Scientist: The site on this acylphosphatase, from an unclassified Candidatus Omnitrophota bacterium, is mostly beta strand, with greasy and polar side chains side by side. How does a nanobody cover the greasy ones without stranding polar groups that were content in water? Here are the sequences.

Target: MAKKCVQINYFGRVQGVGFRYRTESIAQNYSLKGWVMNLPDGSVEIIAGAEEEKLKMFMLELEAHLQSYIQDKTVLWHNSCPKLKKFHIRY

Starting nanobody: QVQLVESGGGLVQAGGSLRLACIASGRTSSIIATAWFRQAPGKEREFVAAIQRSGTYEYYGESVKGRFTISRDNAKNTVYLQMNRLKPEDTAVYFCAATTSTEITVDDPEEWDFWGQGTQVTVSS

In silico complex, binder last:
Amino acid sequence: MAKKCVQINYFGRVQGVGFRYRTESIAQNYSLKGWVMNLPDGSVEIIAGAEEEKLKMFMLELEAHLQSYIQDKTVLWHNSCPKLKKFHIRY
Amino acid sequence: QVQLVESGGGLVQAGGSLRLACIASGRTSSIIATAWFRQAPGKEREFVAAIQRSGTYEYYGESVKGRFTISRDNAKNTVYLQMNRLKPEDTAVYFCAATTSTEITVDDPEEWDFWGQGTQVTVSS
Repeated sequence: MAKKCVQINYFGRVQGVGFRYRTESIAQNYSLKGWVMNLPDGSVEIIAGAEEEKLKMFMLELEAHLQSYIQDKTVLWHNSCPKLKKFHIRY
Repeated sequence: QVQLVESGGGLVQAGGSLRLACIASGRTSSIIATAWFRQAPGKEREFVAAIQRSGTYEYYGESVKGRFTISRDNAKNTVYLQMNRLKPEDTAVYFCAATTSTEITVDDPEEWDFWGQGTQVTVSS
């Protein structure tokens, strides 16, 4: 299956609660490339590249762990993926 | 609800630069993302670039990566497309698009809710 990129923004009480560290751990288990970072508006941004099914599974697993913190999300899919580095936290 | 107006198109020599602007009005706080598409005569509308209203990541089509830069000024409700090293193949009508949907595939023109009328860019050899 072709690799895709997704930009995911999570809104809610998502900073200061270990969100980025949980994201990195799960993303590495799925061998995703990209990053997670806190944004100045209080949200968390994830850029991730992998096969579409892996990206969907990643979101489901992450949200299962963090659902009580998440109020809203946005998901932008791109059919092609630029070259991304090994998944990491970006500061 | 949301209206979009493009500006900055025109005639330019190959190798030159242009800066397009997409000015949004109406319920602009509902916009999730803004994109540029282009359409040359006889061709389908092609994805050029997209940027989310918040966030840092910018998406580009392969044919423009490295030459075009998308940016935003949320205070002015404006998204820009800086086009450098223009080629005759970049000749097209450039359309601004916006979405209020929380999940879309950005490359698909059918997934965008609002469209401007377009601005002509012509690159001469």

Colleague: The structures here are computed, and every statement about binding is inferred from them, with nothing measured. Numbering runs sequentially along each chain, without an antibody scheme. In the starting model, the nanobody's CDR3 pairs backbone to backbone with target Val75 and Trp77, CDR2 lies across the neighbouring strands, and CDR1 touches target Thr74 and Leu76. Each step mutates the best design so far, and only improvements carry forward.

Scientist: What happens with p.Ala33Ser + p.Glu103Tyr + p.Asp108Gly?

Colleague: Predicted affinity decreases sharply. In CDR1, Ala33 rests against target Leu76, which the more polar serine only grazes. In CDR3, Tyr103 preserves the glutamate's contacts with target Val75 and Trp77, and Gly108 gives up a marginal touch on target Asn79. Binder Ile104 also leaves target Leu76, so poorer cover of that leucine may matter, though no mutation is isolated.

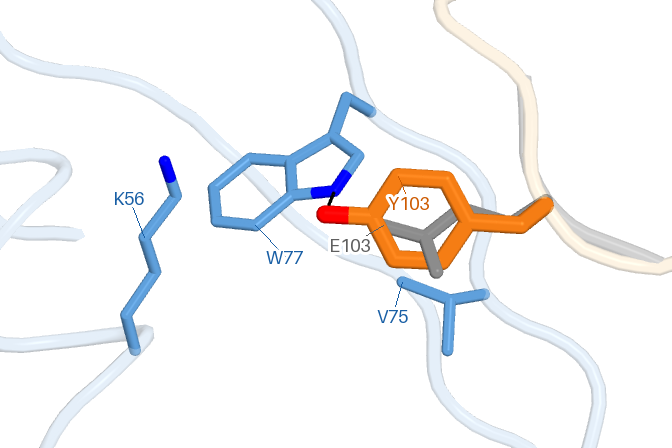
Position 103 with p.Glu103Tyr near target Lys56, Val75 and Trp77; in close-ups, old side chains are gray, new ones orange and target residues blue. These views use one predicted model apiece and draw its polar contacts as dashes; the text goes by what most predictions agree on, which may be fewer bonds.

Scientist: And p.Ile32Ala + p.Gln52Thr?

Colleague: That is expected to be a much weaker binder. Alanine in CDR1 no longer reaches target Thr74. In CDR2, threonine still touches target Gln7 and Leu76 but loses the glutamine's hydrogen bonds to target Gln7, Asn9 and Thr74. Both shortened side chains withdraw from the same threonine, and either could be responsible.

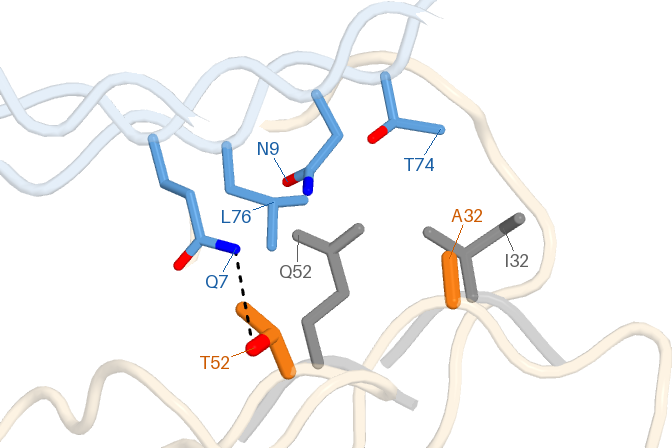
The mutations p.Ile32Ala + p.Gln52Thr, with target Gln7, Asn9, Thr74 and Leu76.

Scientist: What about p.Gln52Ser by itself?

Colleague: Predicted affinity is about the same, so the starting design stays. Serine retains only the hydrogen bond to target Gln7, while binder Ser54 gains one to target Glu45, perhaps compensating. The glutamine's wider network appears dispensable, which casts some suspicion on Ala32 in the previous step.

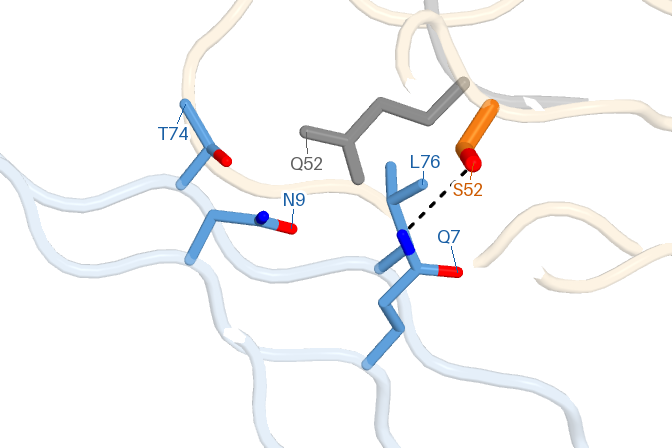
The mutation p.Gln52Ser, with target Gln7, Asn9, Thr74 and Leu76.

Scientist: How does p.Glu103Ile fare?

Colleague: It is predicted to impair binding. Glutamate lies along target Val75 and Trp77 and hydrogen-bonds to the tryptophan, whereas isoleucine touches only the valine. A branched hydrocarbon cannot accept a bond from the indole NH, which plausibly contributes to the loss.

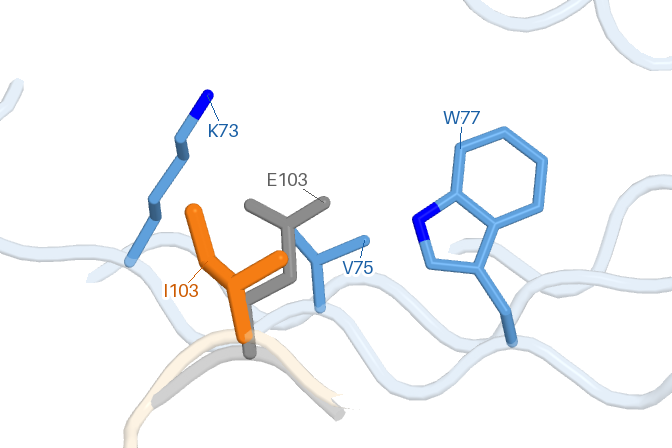
The mutation p.Glu103Ile, with target Lys73, Val75 and Trp77.

Scientist: Take p.Tyr59Trp + p.Val106His + p.Asp107Asn.

Colleague: This variant is predicted to bind more weakly. Trp59 in CDR2 spreads onto target Cys5 and Pro82 but lacks the tyrosine's hydrogen bonds to the backbone of target Gln7 and Leu76. In CDR3, His106 adds contact with target Trp77, and Asn107 trades a hydrogen bond to target His78 for one to Asn79. The lost bonds may outweigh the broader contact, but the causes cannot be separated.

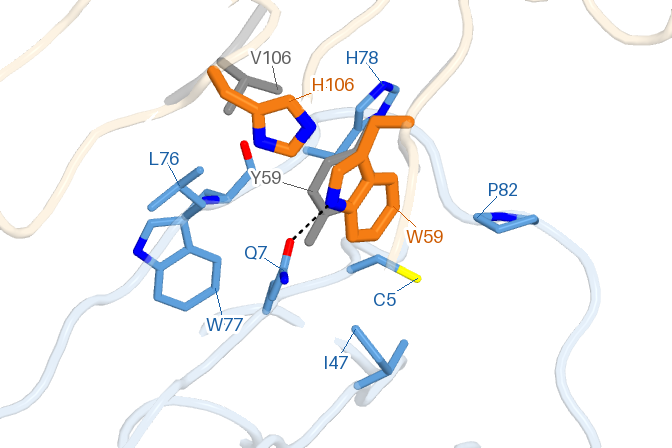
The mutations p.Tyr59Trp + p.Val106His, with target Cys5, Gln7, Ile47, Leu76, Trp77, His78 and Pro82.

Scientist: What does p.Thr105Glu do?

Colleague: Predicted affinity decreases. This CDR3 position still leans on target Trp77, and the glutamate forms a salt bridge with target Lys4, but it also approaches target Glu52. Repulsion may offset the attraction. Binder Tyr59 loses its bonds to the target backbone as well.

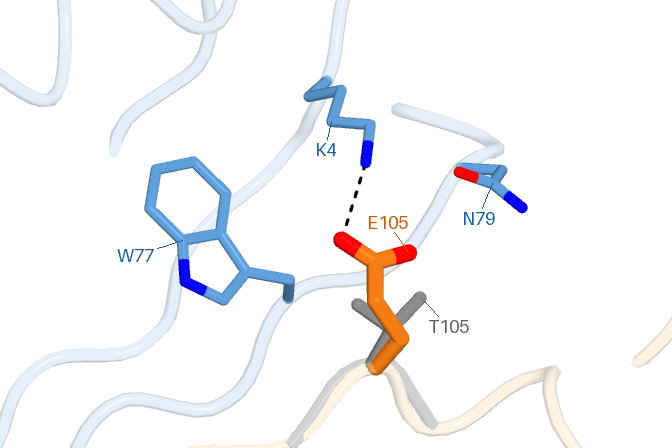
The mutation p.Thr105Glu, with target Lys4, Trp77 and Asn79.

Scientist: And p.Tyr59Phe + p.Glu103Arg + p.Asp107Thr?

Colleague: Together they are predicted to impair binding severely. Phe59 keeps its ring against the target but has no hydroxyl for bonding to the backbone. Arg103 abandons target Trp77 and brings positive charge near target Lys73, while Thr107 loses target His78. The change at 103 echoes the isoleucine result, though all three may contribute.

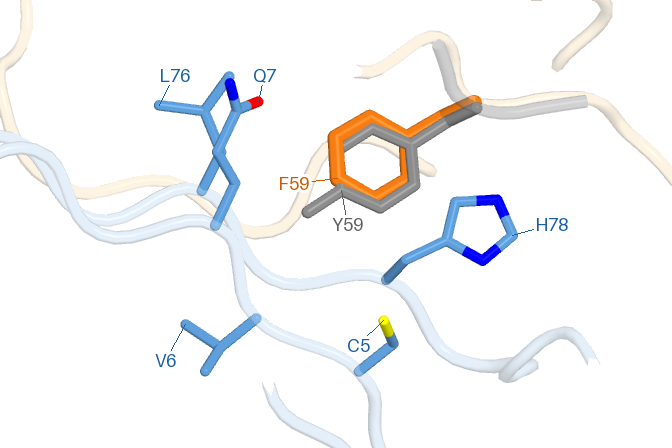
The mutation p.Tyr59Phe, with target Cys5, Val6, Gln7, Leu76 and His78.

Scientist: What comes of p.Thr56Arg + p.Glu103Asn + p.Ile104Glu?

Colleague: It is expected to be a far weaker binder, and the model cannot place it reliably, so the new contacts are unknown. Beforehand, Thr56 in CDR2 bonds to target Glu45, Glu103 to target Trp77, and Ile104 covers target Leu76 from within the paired strand. Putting a charge beside that leucine could be costly, but that is conjecture.

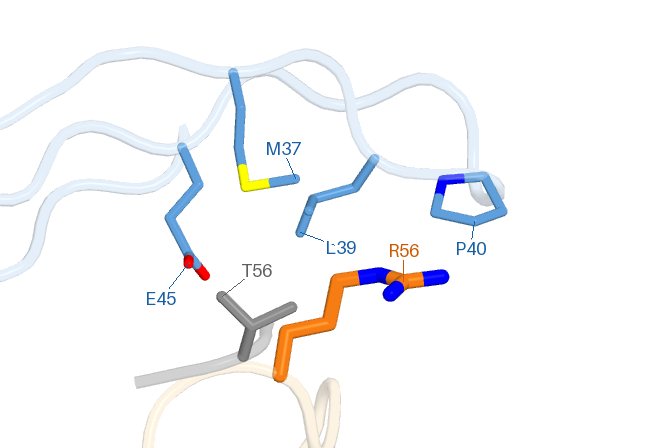
The mutation p.Thr56Arg, with target Met37, Leu39, Pro40 and Glu45.

Scientist: How about p.Gln52His?

Colleague: It is predicted to bind more tightly and becomes the best design so far. Histidine keeps the hydrogen bonds to target Asn9 and Thr74, drops the one to Gln7, and lays its ring against target Gln7, Asn9 and Leu76. A flat, less flexible side chain with polar nitrogens probably suits this mixed patch.

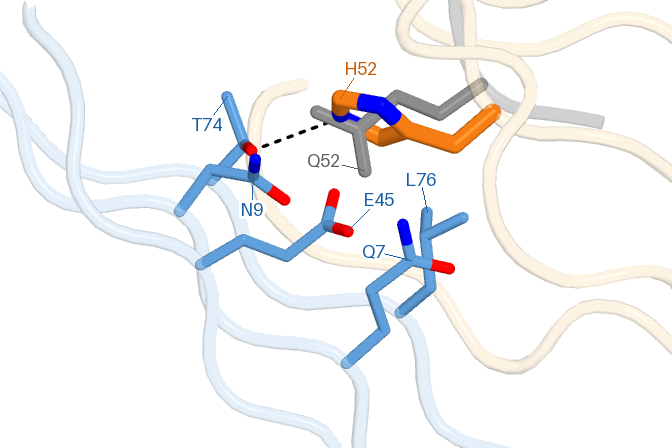
The mutation p.Gln52His, with target Gln7, Asn9, Glu45, Thr74 and Leu76.

Scientist: With His52 in place, what about p.Ser54Arg + p.Glu58Ala?

Colleague: Predicted affinity increases, and both mutations carry forward. In CDR2, Ser54 hydrogen-bonds to target Glu45, whereas arginine stretches over target Phe11 and forms a salt bridge with target Asp41. Position 58 makes no lasting contact either way. Arginine is the more visible explanation, although removing the glutamate's charge could help indirectly.

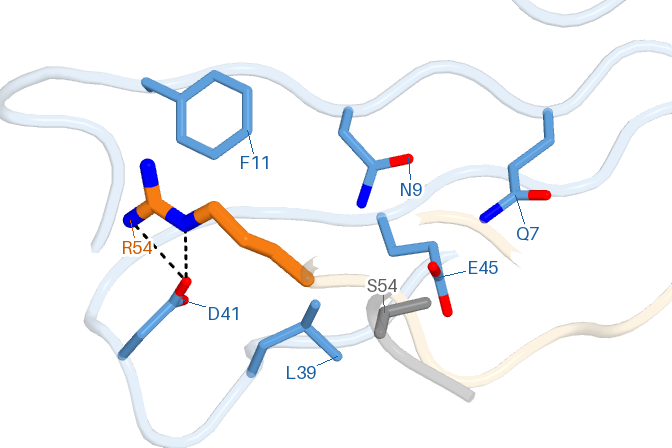
The mutation p.Ser54Arg, with target Gln7, Asn9, Phe11, Leu39, Asp41 and Glu45.

Scientist: Then p.Arg54Ser + p.Glu103Pro + p.Ile104Leu?

Colleague: Predicted affinity decreases greatly. Ser54 bonds to target Asp41 but leaves Phe11 uncovered, and Pro103 loses target Trp77. Leu104 preserves both the strand pairing and the contact with target Leu76. Binder Thr56 also lets go of target Glu45. The changes at 54 and 103 are the likelier culprits.

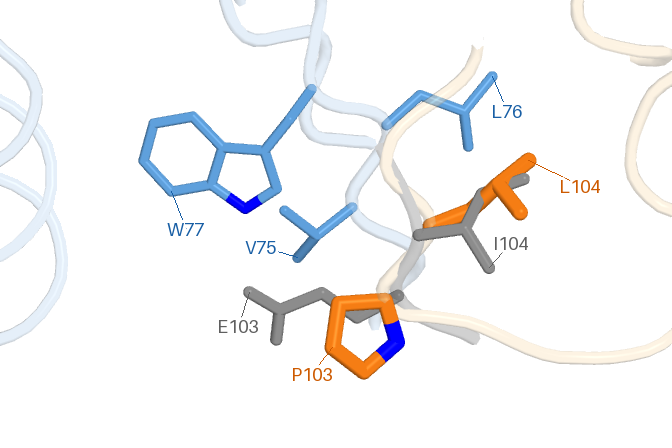
The mutations p.Glu103Pro + p.Ile104Leu, with target Val75, Leu76 and Trp77.

Scientist: What is the result of p.Thr56Asp + p.Thr105His?

Colleague: The pair is expected to give a weaker binder. His105 sits against target Trp77 as threonine does. Asp56, however, loses the backbone and side-chain hydrogen bonds to target Glu45 and finds no stable replacement. An acid facing another acid is a plausible cause, though it is not tried alone.

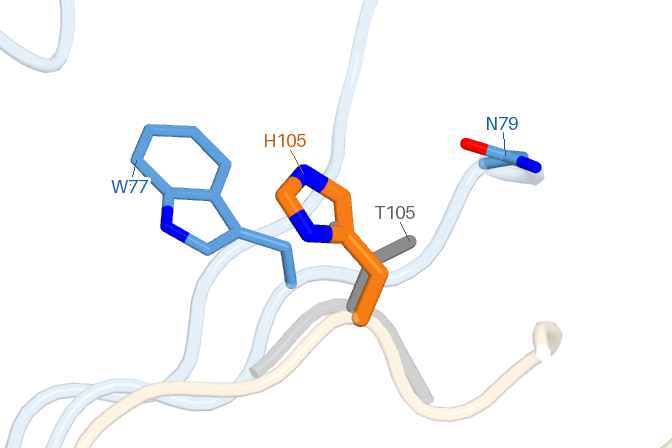
The mutation p.Thr105His, with target Trp77 and Asn79.

Scientist: And p.Arg54Trp + p.Tyr59Phe?

Colleague: Predicted binding is essentially unchanged, so neither is kept. Trp54 covers target Phe11 without the salt bridge. Phe59 loses the bond to the backbone of target Gln7 but adds contact with target Leu76. Unless the effects cancel, neither the arginine's charge nor the tyrosine's hydroxyl is essential here.

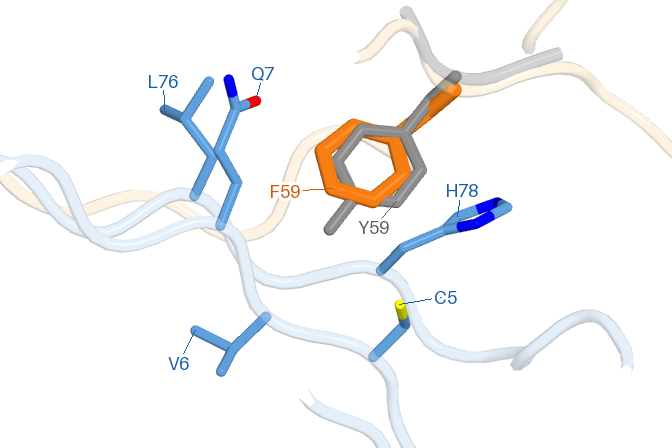
The mutation p.Tyr59Phe, with target Cys5, Val6, Gln7, Leu76 and His78.

Scientist: What does p.His52Leu do?

Colleague: It is predicted to bind far more weakly. Leucine touches target Gln7 and Leu76 but loses the contact with Asn9 and the hydrogen bond to Thr74, and binder Ala33 slips off target Leu76. Since even serine can stand in for glutamine here, the trouble may be a wholly nonpolar side chain screening polar groups from water without bonding to them.

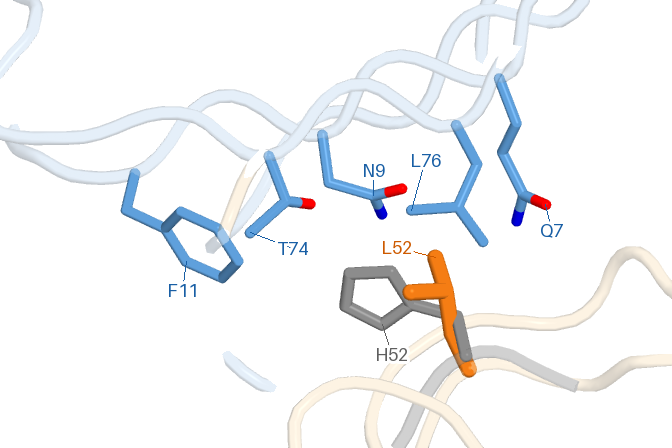
The mutation p.His52Leu, with target Gln7, Asn9, Phe11, Thr74 and Leu76.

Scientist: How does p.Asp107Glu compare?

Colleague: Predicted affinity stays roughly level, and the mutation is not adopted. The longer acid keeps its contacts with target His78 and Asn79 and adds a hydrogen bond to the histidine. Peripheral contacts from binder Phe47, Tyr59 and Thr105 fall away, possibly balancing that gain.

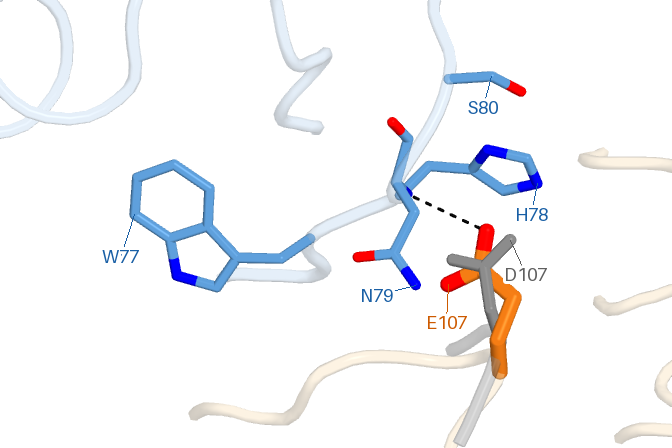
The mutation p.Asp107Glu, with target Trp77, His78, Asn79 and Ser80.

Scientist: And p.Ile32Val + p.Val106Thr + p.Asp107Glu?

Colleague: This combination is predicted to improve binding and becomes the best design so far. Val32 still reaches target Thr74, and Glu107 keeps the aspartate's contacts. Thr106 gives up target Leu76 but maintains the strand pairing, while its hydroxyl bonds to target His78 and the backbone of Trp77. Binder Tyr57 and Tyr59 gain bonds to target Gln7 and Asn79, respectively. With Glu107 neutral alone, Thr106 is an attractive explanation, but Val32 or a joint effect remains possible.

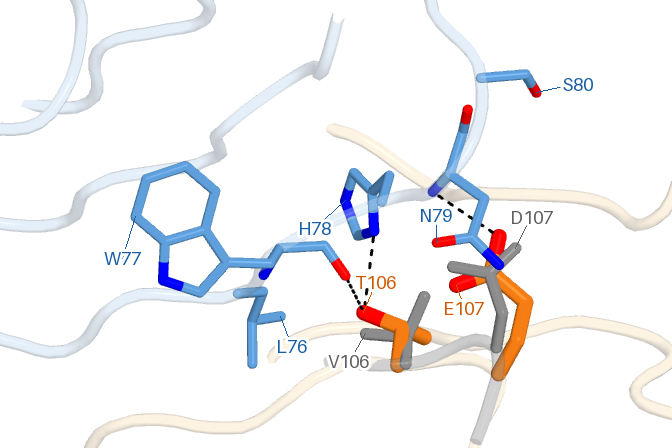
The mutations p.Val106Thr + p.Asp107Glu, with target Leu76, Trp77, His78, Asn79 and Ser80.

Scientist: What about p.His52Tyr + p.Thr56Ile + p.Tyr59His?

Colleague: Predicted affinity decreases steeply. Tyr52 actually makes more contacts, including bonds to the target backbone, though its bulk may be hard to accommodate. Ile56 stays against target Leu39 but loses the side-chain bond to Glu45. His59 retains target His78 without the tyrosine's bonds to Asn79 and Ser80. Those losses might outweigh any gain at 52.

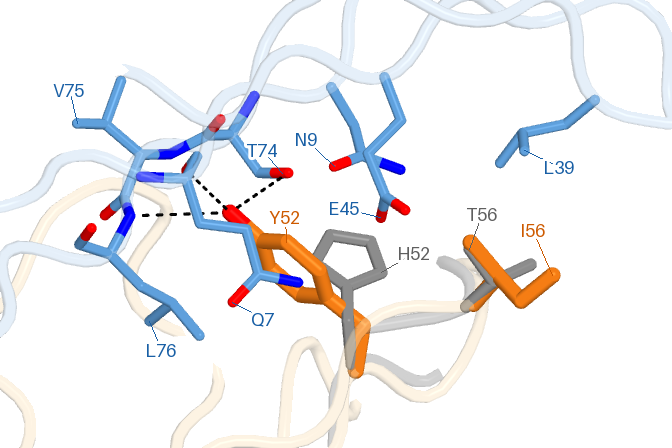
The mutations p.His52Tyr + p.Thr56Ile, with target Gln7, Asn9, Leu39, Glu45, Thr74, Val75 and Leu76.

Scientist: And p.Arg54Ile?

Colleague: Predicted affinity is about the same, so arginine stays. Isoleucine still covers target Phe11 but cannot pair with target Asp41. As with tryptophan, this suggests that covering the aromatic ring can serve as well without the salt bridge.

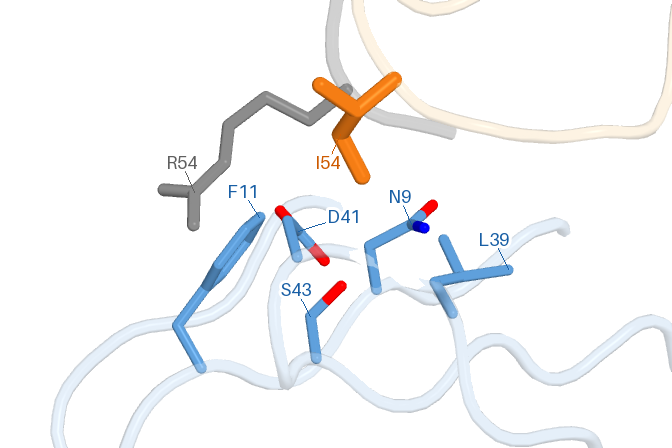
The mutation p.Arg54Ile, with target Asn9, Phe11, Leu39, Asp41 and Ser43.

Scientist: Which design is best overall?

Colleague: The one carrying p.Ile32Val + p.Gln52His + p.Ser54Arg + p.Glu58Ala + p.Val106Thr + p.Asp107Glu. It is expected to be a much stronger binder than the start, and its interface is modelled with confidence.

Final nanobody: QVQLVESGGGLVQAGGSLRLACIASGRTSSIVATAWFRQAPGKEREFVAAIHRRGTYAYYGESVKGRFTISRDNAKNTVYLQMNRLKPEDTAVYFCAATTSTEITTEDPEEWDFWGQGTQVTVSS

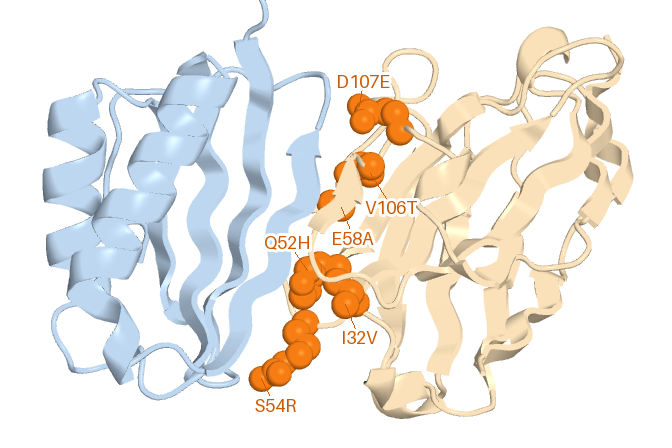
The final complex, with the target pale blue, the binder pale orange and side chains that differ from the start as orange spheres.

Scientist: So what does this target want from a binder?

Colleague: The predictions favor a CDR3 whose backbone pairs with target Val75 and Trp77 through binder positions 102, 104 and 106. Along it, they favor Glu103 against target Trp77, a hydrophobic residue at 104 over target Leu76, probably threonine at 106, and either acid at 107 beside target His78 and Asn79. In CDR1, valine or isoleucine at 32 reaches target Thr74, and Ala33 helps cover target Leu76.

In CDR2, they favor histidine at 52 and a side chain at 54 that covers target Phe11, charged or not. The best design also keeps Thr56 bonded to target Glu45, Tyr57 against target Trp35 and Ile47, and an aromatic ring at 59 beside target His78. The predictions argue against leucine at 52, isoleucine at 103 and glutamate at 105, and, less directly, against placing like charges beside target Glu45 or Lys73.